# Designing a minibinder against a PDZ domain-containing protein

A binder at this site had to cover hydrophobic side chains while accommodating the charges and backbone groups among them. Burying a nonpolar surface is generally favorable, but a polar group stripped of water needs a new partner. The target was a PDZ domain-containing protein from unclassified Syntrophobacteraceae, and the sequence shown may be only one domain of it.

Target sequence: MKHASAKTVLSLLVLGSTIFSTASAQAQARPNLTGWEMDSPYQKLYQPDRYDFFKGTIEDVVEVVPLPGMAVGIALRVRDRDHRLIEVQLGPKAFVDLTAIGLKPGDQVKCMGVFTEIDQRKIFIGAKVKTGEYVQIKLRRTADGVPFWAMTLAELAEFTAEFSLGEDAKAWNPPAFFTTAPNPNYRTERPLRIFDDRTPTAN

Starting 74-residue minibinder: DDDDLSEEEKEIIREAKREFKRELREIIEELLKEGENDVVMFSPNLLQDEDGKPVLHGRLFVAGRSFEIVVTPE

This is the structural model for those sequences.
Amino acid sequence: MKHASAKTVLSLLVLGSTIFSTASAQAQARPNLTGWEMDSPYQKLYQPDRYDFFKGTIEDVVEVVPLPGMAVGIALRVRDRDHRLIEVQLGPKAFVDLTAIGLKPGDQVKCMGVFTEIDQRKIFIGAKVKTGEYVQIKLRRTADGVPFWAMTLAELAEFTAEFSLGEDAKAWNPPAFFTTAPNPNYRTERPLRIFDDRTPTAN
Amino acid sequence: DDDDLSEEEKEIIREAKREFKRELREIIEELLKEGENDVVMFSPNLLQDEDGKPVLHGRLFVAGRSFEIVVTPE
């Protein structure tokens, strides 16, 4: 039997501007992501041309089932500057628990994502939530809503290459200009075609 | 936001992001060489440590395995 183990070699470098990195591997049971898949009815509610952001204060952190039959997800109830209470749906509980950020009532946040409707109720699908000086939780790519729990390894590899091409500067800016979108043709004509292609073309 | 960071702080974070991506790509490339192309859960976050300093923290779950990448810029 072939042991398929991913081993990450840790290199410890001690310099004046020291960067420490560690990586480890553990086996775990499959998480429940039912209804949160890339090809789901819920995912279609993320419409990039409705991208928006707002600031507010978290009043509650709740479990939700956005559409019938979906795995339990996590949402924030955020009071905005106009005193409206907005439900910010983050993602499946299995993923949100992975982030381990500990968002709690009283935290002031910037929520970035899209407004949409479920059963005539306005909700916000969160792509990124920022709090404090440095803390940010990424749930989805802002440009197309692709969730970080729904990529293949090949798709993630492609995303990290695009991320290294200067996306860092755009990740800190308002989303009004998506000039760093990795491949506009994939966003407009080929949603989910990557799942049908077992090995993405490198170029 | 991050526009309030000094030039030195921005450079340190940029270097940390490069190291984080390098570690992540090494993991991904190893798994792809083993024939893995399953769906993943990937949590790439910027956090703060106990002293309020930035920490890049990533968790990757794939094929029942989990990986953690922590990069602490100085």

Nothing was measured in a lab; all structures and binding effects were a model's predictions. A script chose the substitutions, applying each set to the best design so far, called the parent sequence.

Trial 1. M41F and P44D altered the binder's first strand, where M41 lay against target P31, L33, F95 and W149, and P44 against target K138 and F148. Introducing them brought a decline in predicted binding. The model could not place the variant reliably, and neither substitution could be blamed alone.

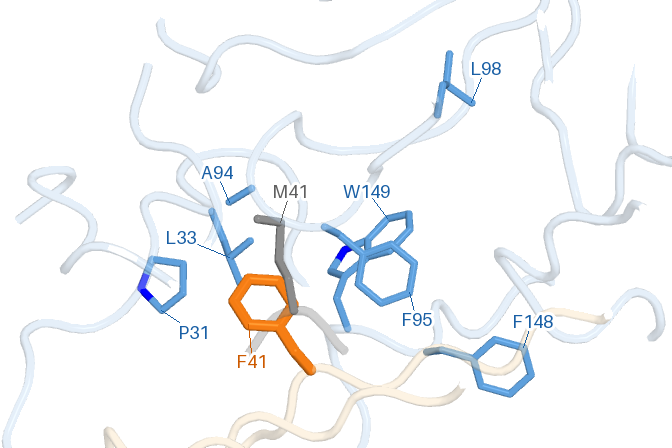
Binder M41F, with the old side chain in gray, the new in orange, and target residues including P31, F95 and W149 in blue. Here and below, any dashes link polar atoms that lie close in one sampled model; a bond that most other predictions lack is treated as absent in the text.

Trial 2. K21E reversed a helix charge that paired with target D168 beside F163, while M41R replaced the same methionine. As a result, predicted affinity was lost. No reliable pose emerged, but breaking a salt bridge and putting arginine among hydrophobic residues were both plausible costs.

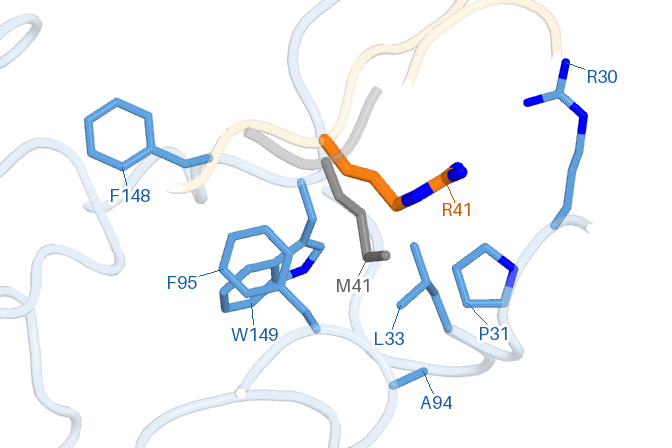
Binder M41R near target R30, P31, F95 and W149.

Trial 3. The changes were K21R, at that same lysine, and Q48E, at a first-strand glutamine resting on target Y134 and V135. The modelled hold became tighter, and both were kept. In a shifted pose, binder R21 traded the salt bridge for a hydrogen bond to target F163's backbone. Binder E48 retained its packing and added hydrogen bonds to the backbone of target E133 and Y134. Either new backbone attachment could have helped.

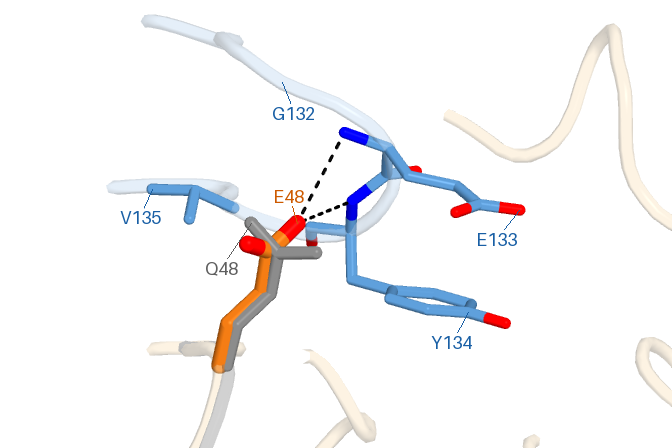
Binder Q48E beside target E133, Y134 and V135, with the old binder overlaid on the new pose.

Trial 4. G52R replaced a second-strand glycine that grazed target Y134, and V70T a third-strand valine then without a steady partner. The predicted affinity trailed that of the parent sequence. Neither new side chain gained a contact. The cost may have been indirect, as the pose shifted, binder D1 left target K110 and K130, and binder R21 stopped packing against target F163.

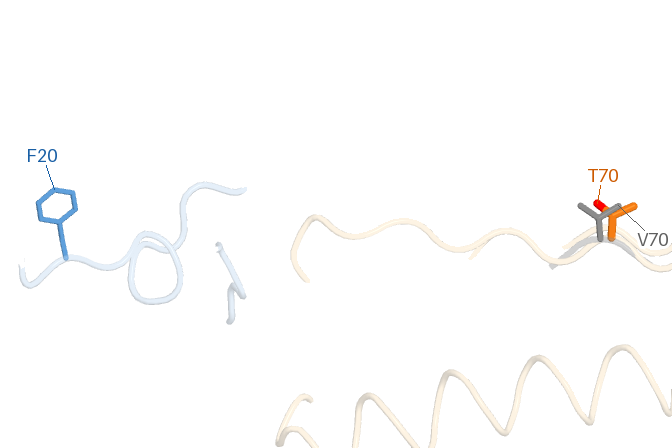
Binder V70T with target F20.

Trial 5. A63K and G64P altered a binder loop, where A63 had no lasting contact and G64 brushed target Q26, A27 and Q28. Introducing them produced a steep decline in computed binding. There was no dependable pose to inspect, though proline may have prevented a turn that flexible glycine allowed.

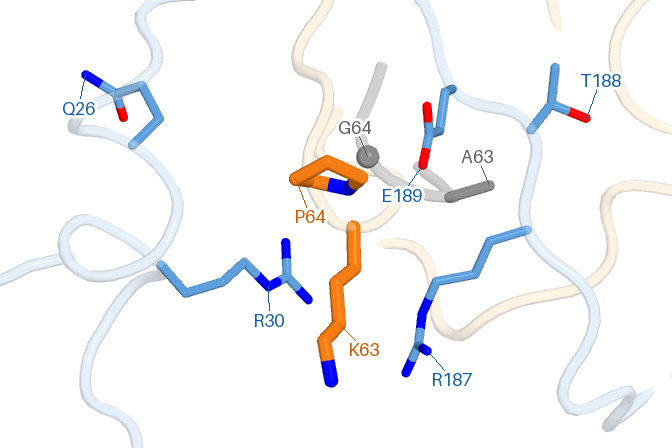
Binder A63K and G64P with target Q26, R30 and R187.

Trial 6. L31M changed a helix residue touching target L153. F42L changed a first-strand residue that touched target L156 and shared a backbone hydrogen bond with target F148. As a result, much predicted affinity was lost, and the binder's placement became uncertain. Both replacements were hydrophobic, suggesting that shape mattered at one or both positions.

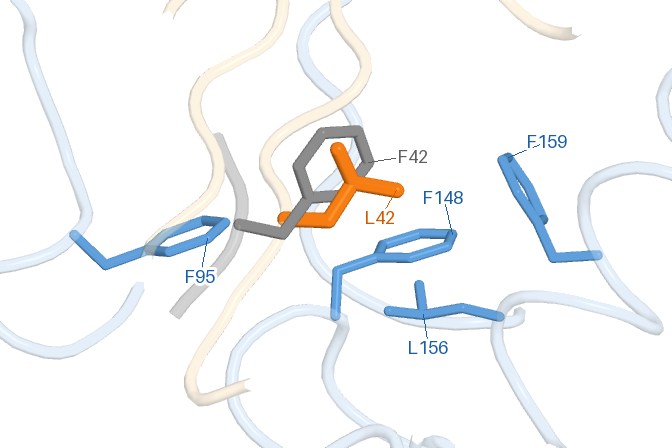
Binder F42L among target F95, F148, L156 and F159.

Trial 7. E48D shortened the glutamate bonded to target E133 and Y134, and F61Y added a hydroxyl to a second-strand ring lying on target Q28. The modelled hold became looser. Binder Y61 now met target P31, and binder D1 left target K130. Binder D48 kept its packing but lost the hydrogen bonds, probably because aspartate could not reach.

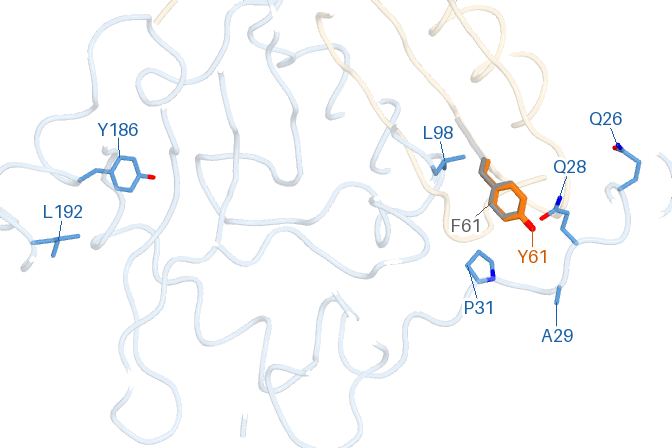
Binder F61Y near target Q28, P31 and L98.

Trial 8. F61E replaced that same ring, alongside S66T in the third strand and E74Q at the binder's tail, both then without steady contacts. The predicted affinity exceeded that of the parent sequence, so all three were carried forward. Binder Q74 met target R187, E61 skimmed target L98, and T66 remained free. The pose also shifted, bringing binder M41 against target A94. The added packing may have helped, but no substitution was isolated.

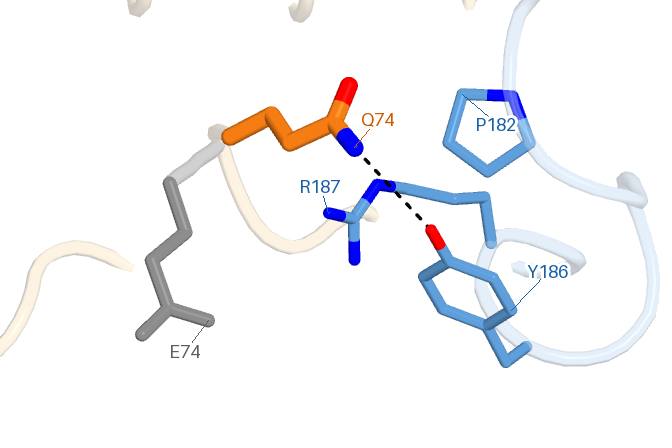
Binder E74Q with target P182, Y186 and R187, the old binder overlaid on the new pose.

Trial 9. L47K replaced a first-strand leucine lightly touching target Y134, V135 and I137, while E48H replaced the hydrogen-bonding glutamate next door. Introducing them gave a large decline in predicted binding. No trustworthy pose remained. Losing the carboxylate or adding a charge near nonpolar side chains could have been responsible.

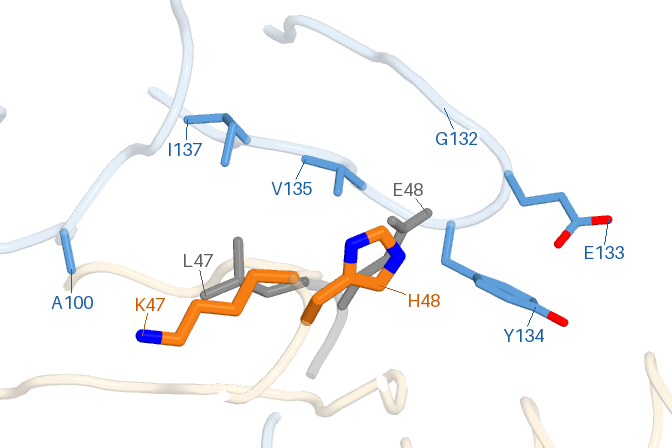
Binder L47K and E48H near target E133, Y134, V135 and I137, overlaid on the earlier design's pose.

Trial 10. K17R changed a helix lysine with no steady partner, and E36I a loop glutamate lying against target L153. As a result, predicted affinity was gained, and both joined the parent sequence. Isoleucine kept the leucine contact and was plausibly a better chemical match. The other contacts did not clearly explain the gain: binder R17 approached the like-charged target K138, and binder D38 lost its salt bridge to target R30.

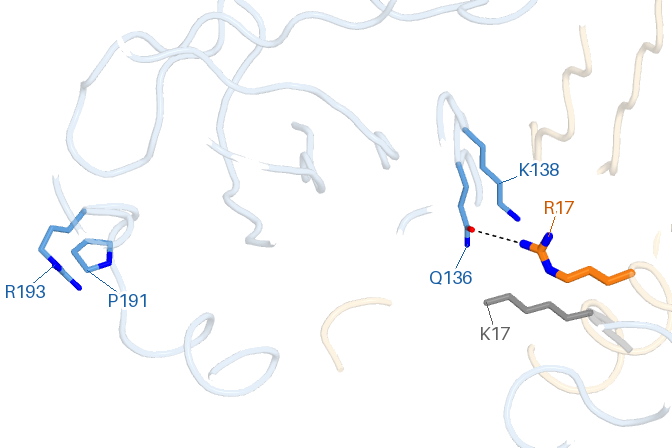
Binder K17R near target Q136 and K138.

Trial 11. The changes were D38F, at a loop residue sharing a backbone hydrogen bond with target L153, and E48D, again at the glutamate bonded to target E133 and Y134. The modelled hold became far looser, with no reliable pose. The shorter acid may again have fallen short, and the bulky ring may have disturbed the loop.

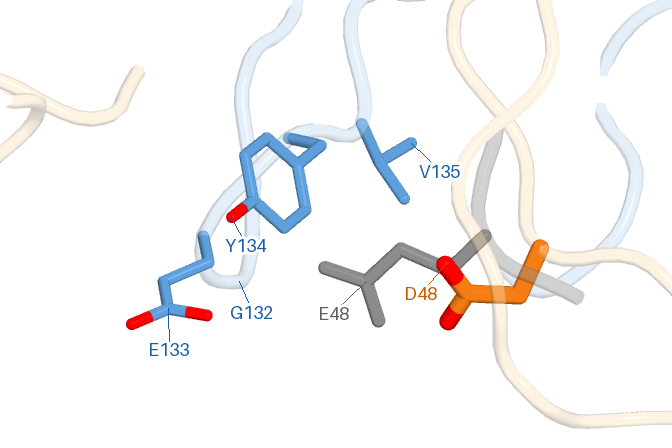
Binder E48D beside target E133, Y134 and V135, overlaid on the earlier design's pose.

Trial 12. L5I and L46A changed loop and first-strand leucines touching target Y134, the latter also meeting target Q136. E68Q changed an unengaged third-strand residue. The computed affinity fell below that of the parent sequence. Binder I5 touched target E133 and Y134, while Q68 stayed free. Binder A46 kept its backbone bond to target Q136 but no longer reached the tyrosine, a likely cost, and binder E48 lost its bond to target E133.

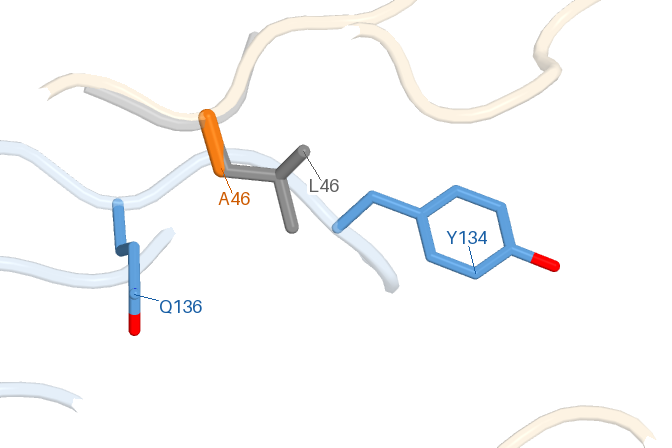
Binder L46A beside target Y134 and Q136.

Trial 13. L32A trimmed a helix leucine resting on target L153 and A154, and P44E replaced the proline against target K138 and F148. Introducing them lowered predicted binding. Binder E44 formed a salt bridge with target K138 but left F148, binder A32 scarcely reached target L153, and binder N37 lost its bonds to the target backbone. The new charge pair apparently could not repay these losses.

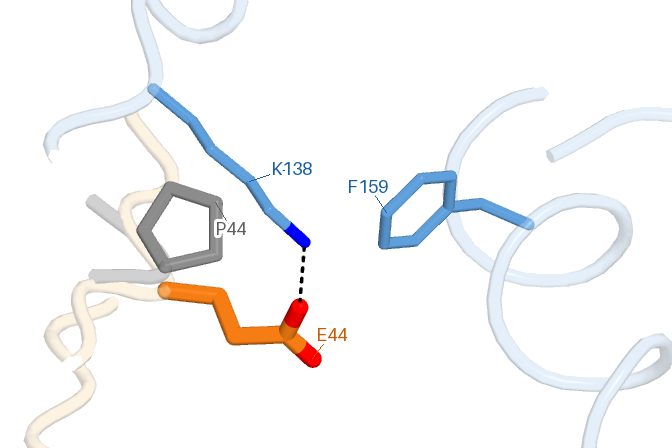
Binder P44E with target K138 and F159, the old binder overlaid on the new pose.

Trial 14. E29D shortened a helix residue with no steady contact, and M41F revisited the methionine, now against target P31, L33, F95, L98 and W149. As a result, predicted affinity rose, and both were kept. Binder D29 stayed free, while F41 retained all those partners and added target A94, probably filling the pocket better. Binder D2 also gained a hydrogen bond to target Q136. This cast suspicion on P44D in trial 1, although the parent sequence had changed since then.

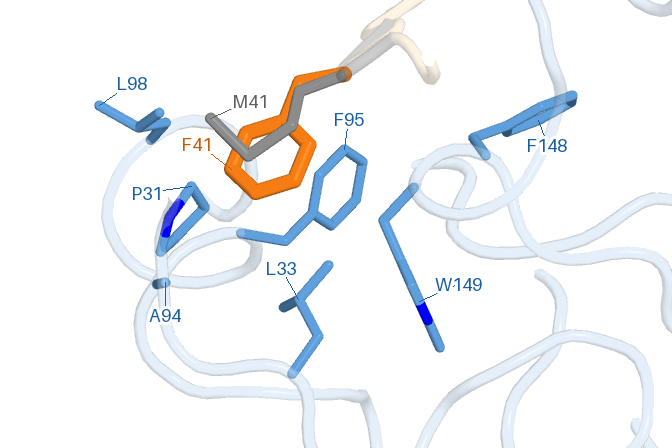
Binder M41F among target P31, L33, A94, F95, L98 and W149, with the old binder overlaid on the new pose.

Trial 15. The changes were I27G, at a helix position without a lasting target contact, and I36W, at the loop residue touching target L153. The modelled hold became much looser, and no pose could be trusted. Glycine may have destabilized the helix, or tryptophan may have been too large.

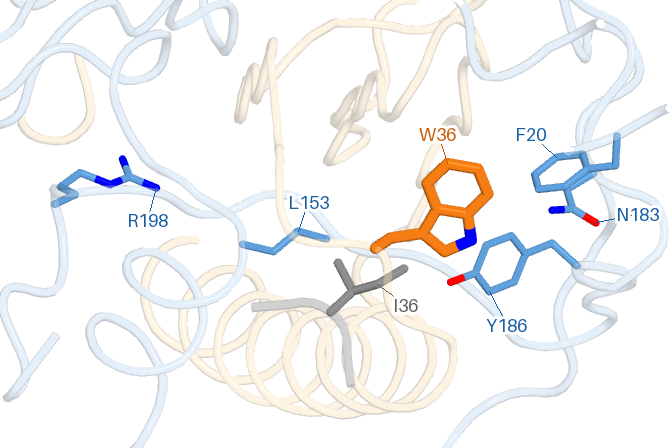
Binder I36W with target F20, L153 and Y186.

The best design came from trial 14 and carried K17R, K21R, E29D, E36I, M41F, Q48E, F61E, S66T and E74Q. Its predicted binding was far better than that of the starting design, with a confidently modelled interface.

Final sequence: DDDDLSEEEKEIIREARREFRRELREIIDELLKEGINDVVFFSPNLLEDEDGKPVLHGRLEVAGRTFEIVVTPQ

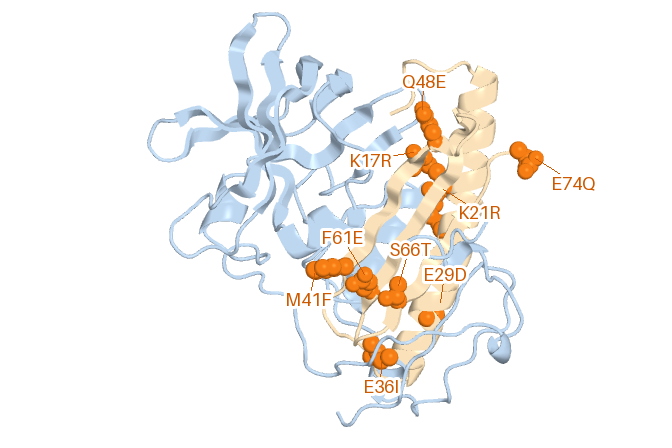
The final complex, with the target in pale blue, the binder in pale orange and substituted side chains as orange spheres.

The predictions favored a binder that combined fitted hydrophobic side chains with hydrogen bonds to the target backbone. Its first strand set F41 in the pocket around target F95 and W149, F42 and P44 against target F148, and L46 against target Y134. Binder I28, L31, L32 and I36 surrounded target L153, and binder R21 rested on target F163. At binder position 48, glutamate reached backbone groups that aspartate missed.

Because substitutions came in groups, the cautions are tentative. The predictions favored avoiding charge at binder positions 41 and 47, acids at 21 and 44, smaller side chains at 32, 42 and 46, and bulky rings at 36 and 38. They also favored leaving the fold undisturbed, with no glycine at helix position 27 and no proline at loop position 64.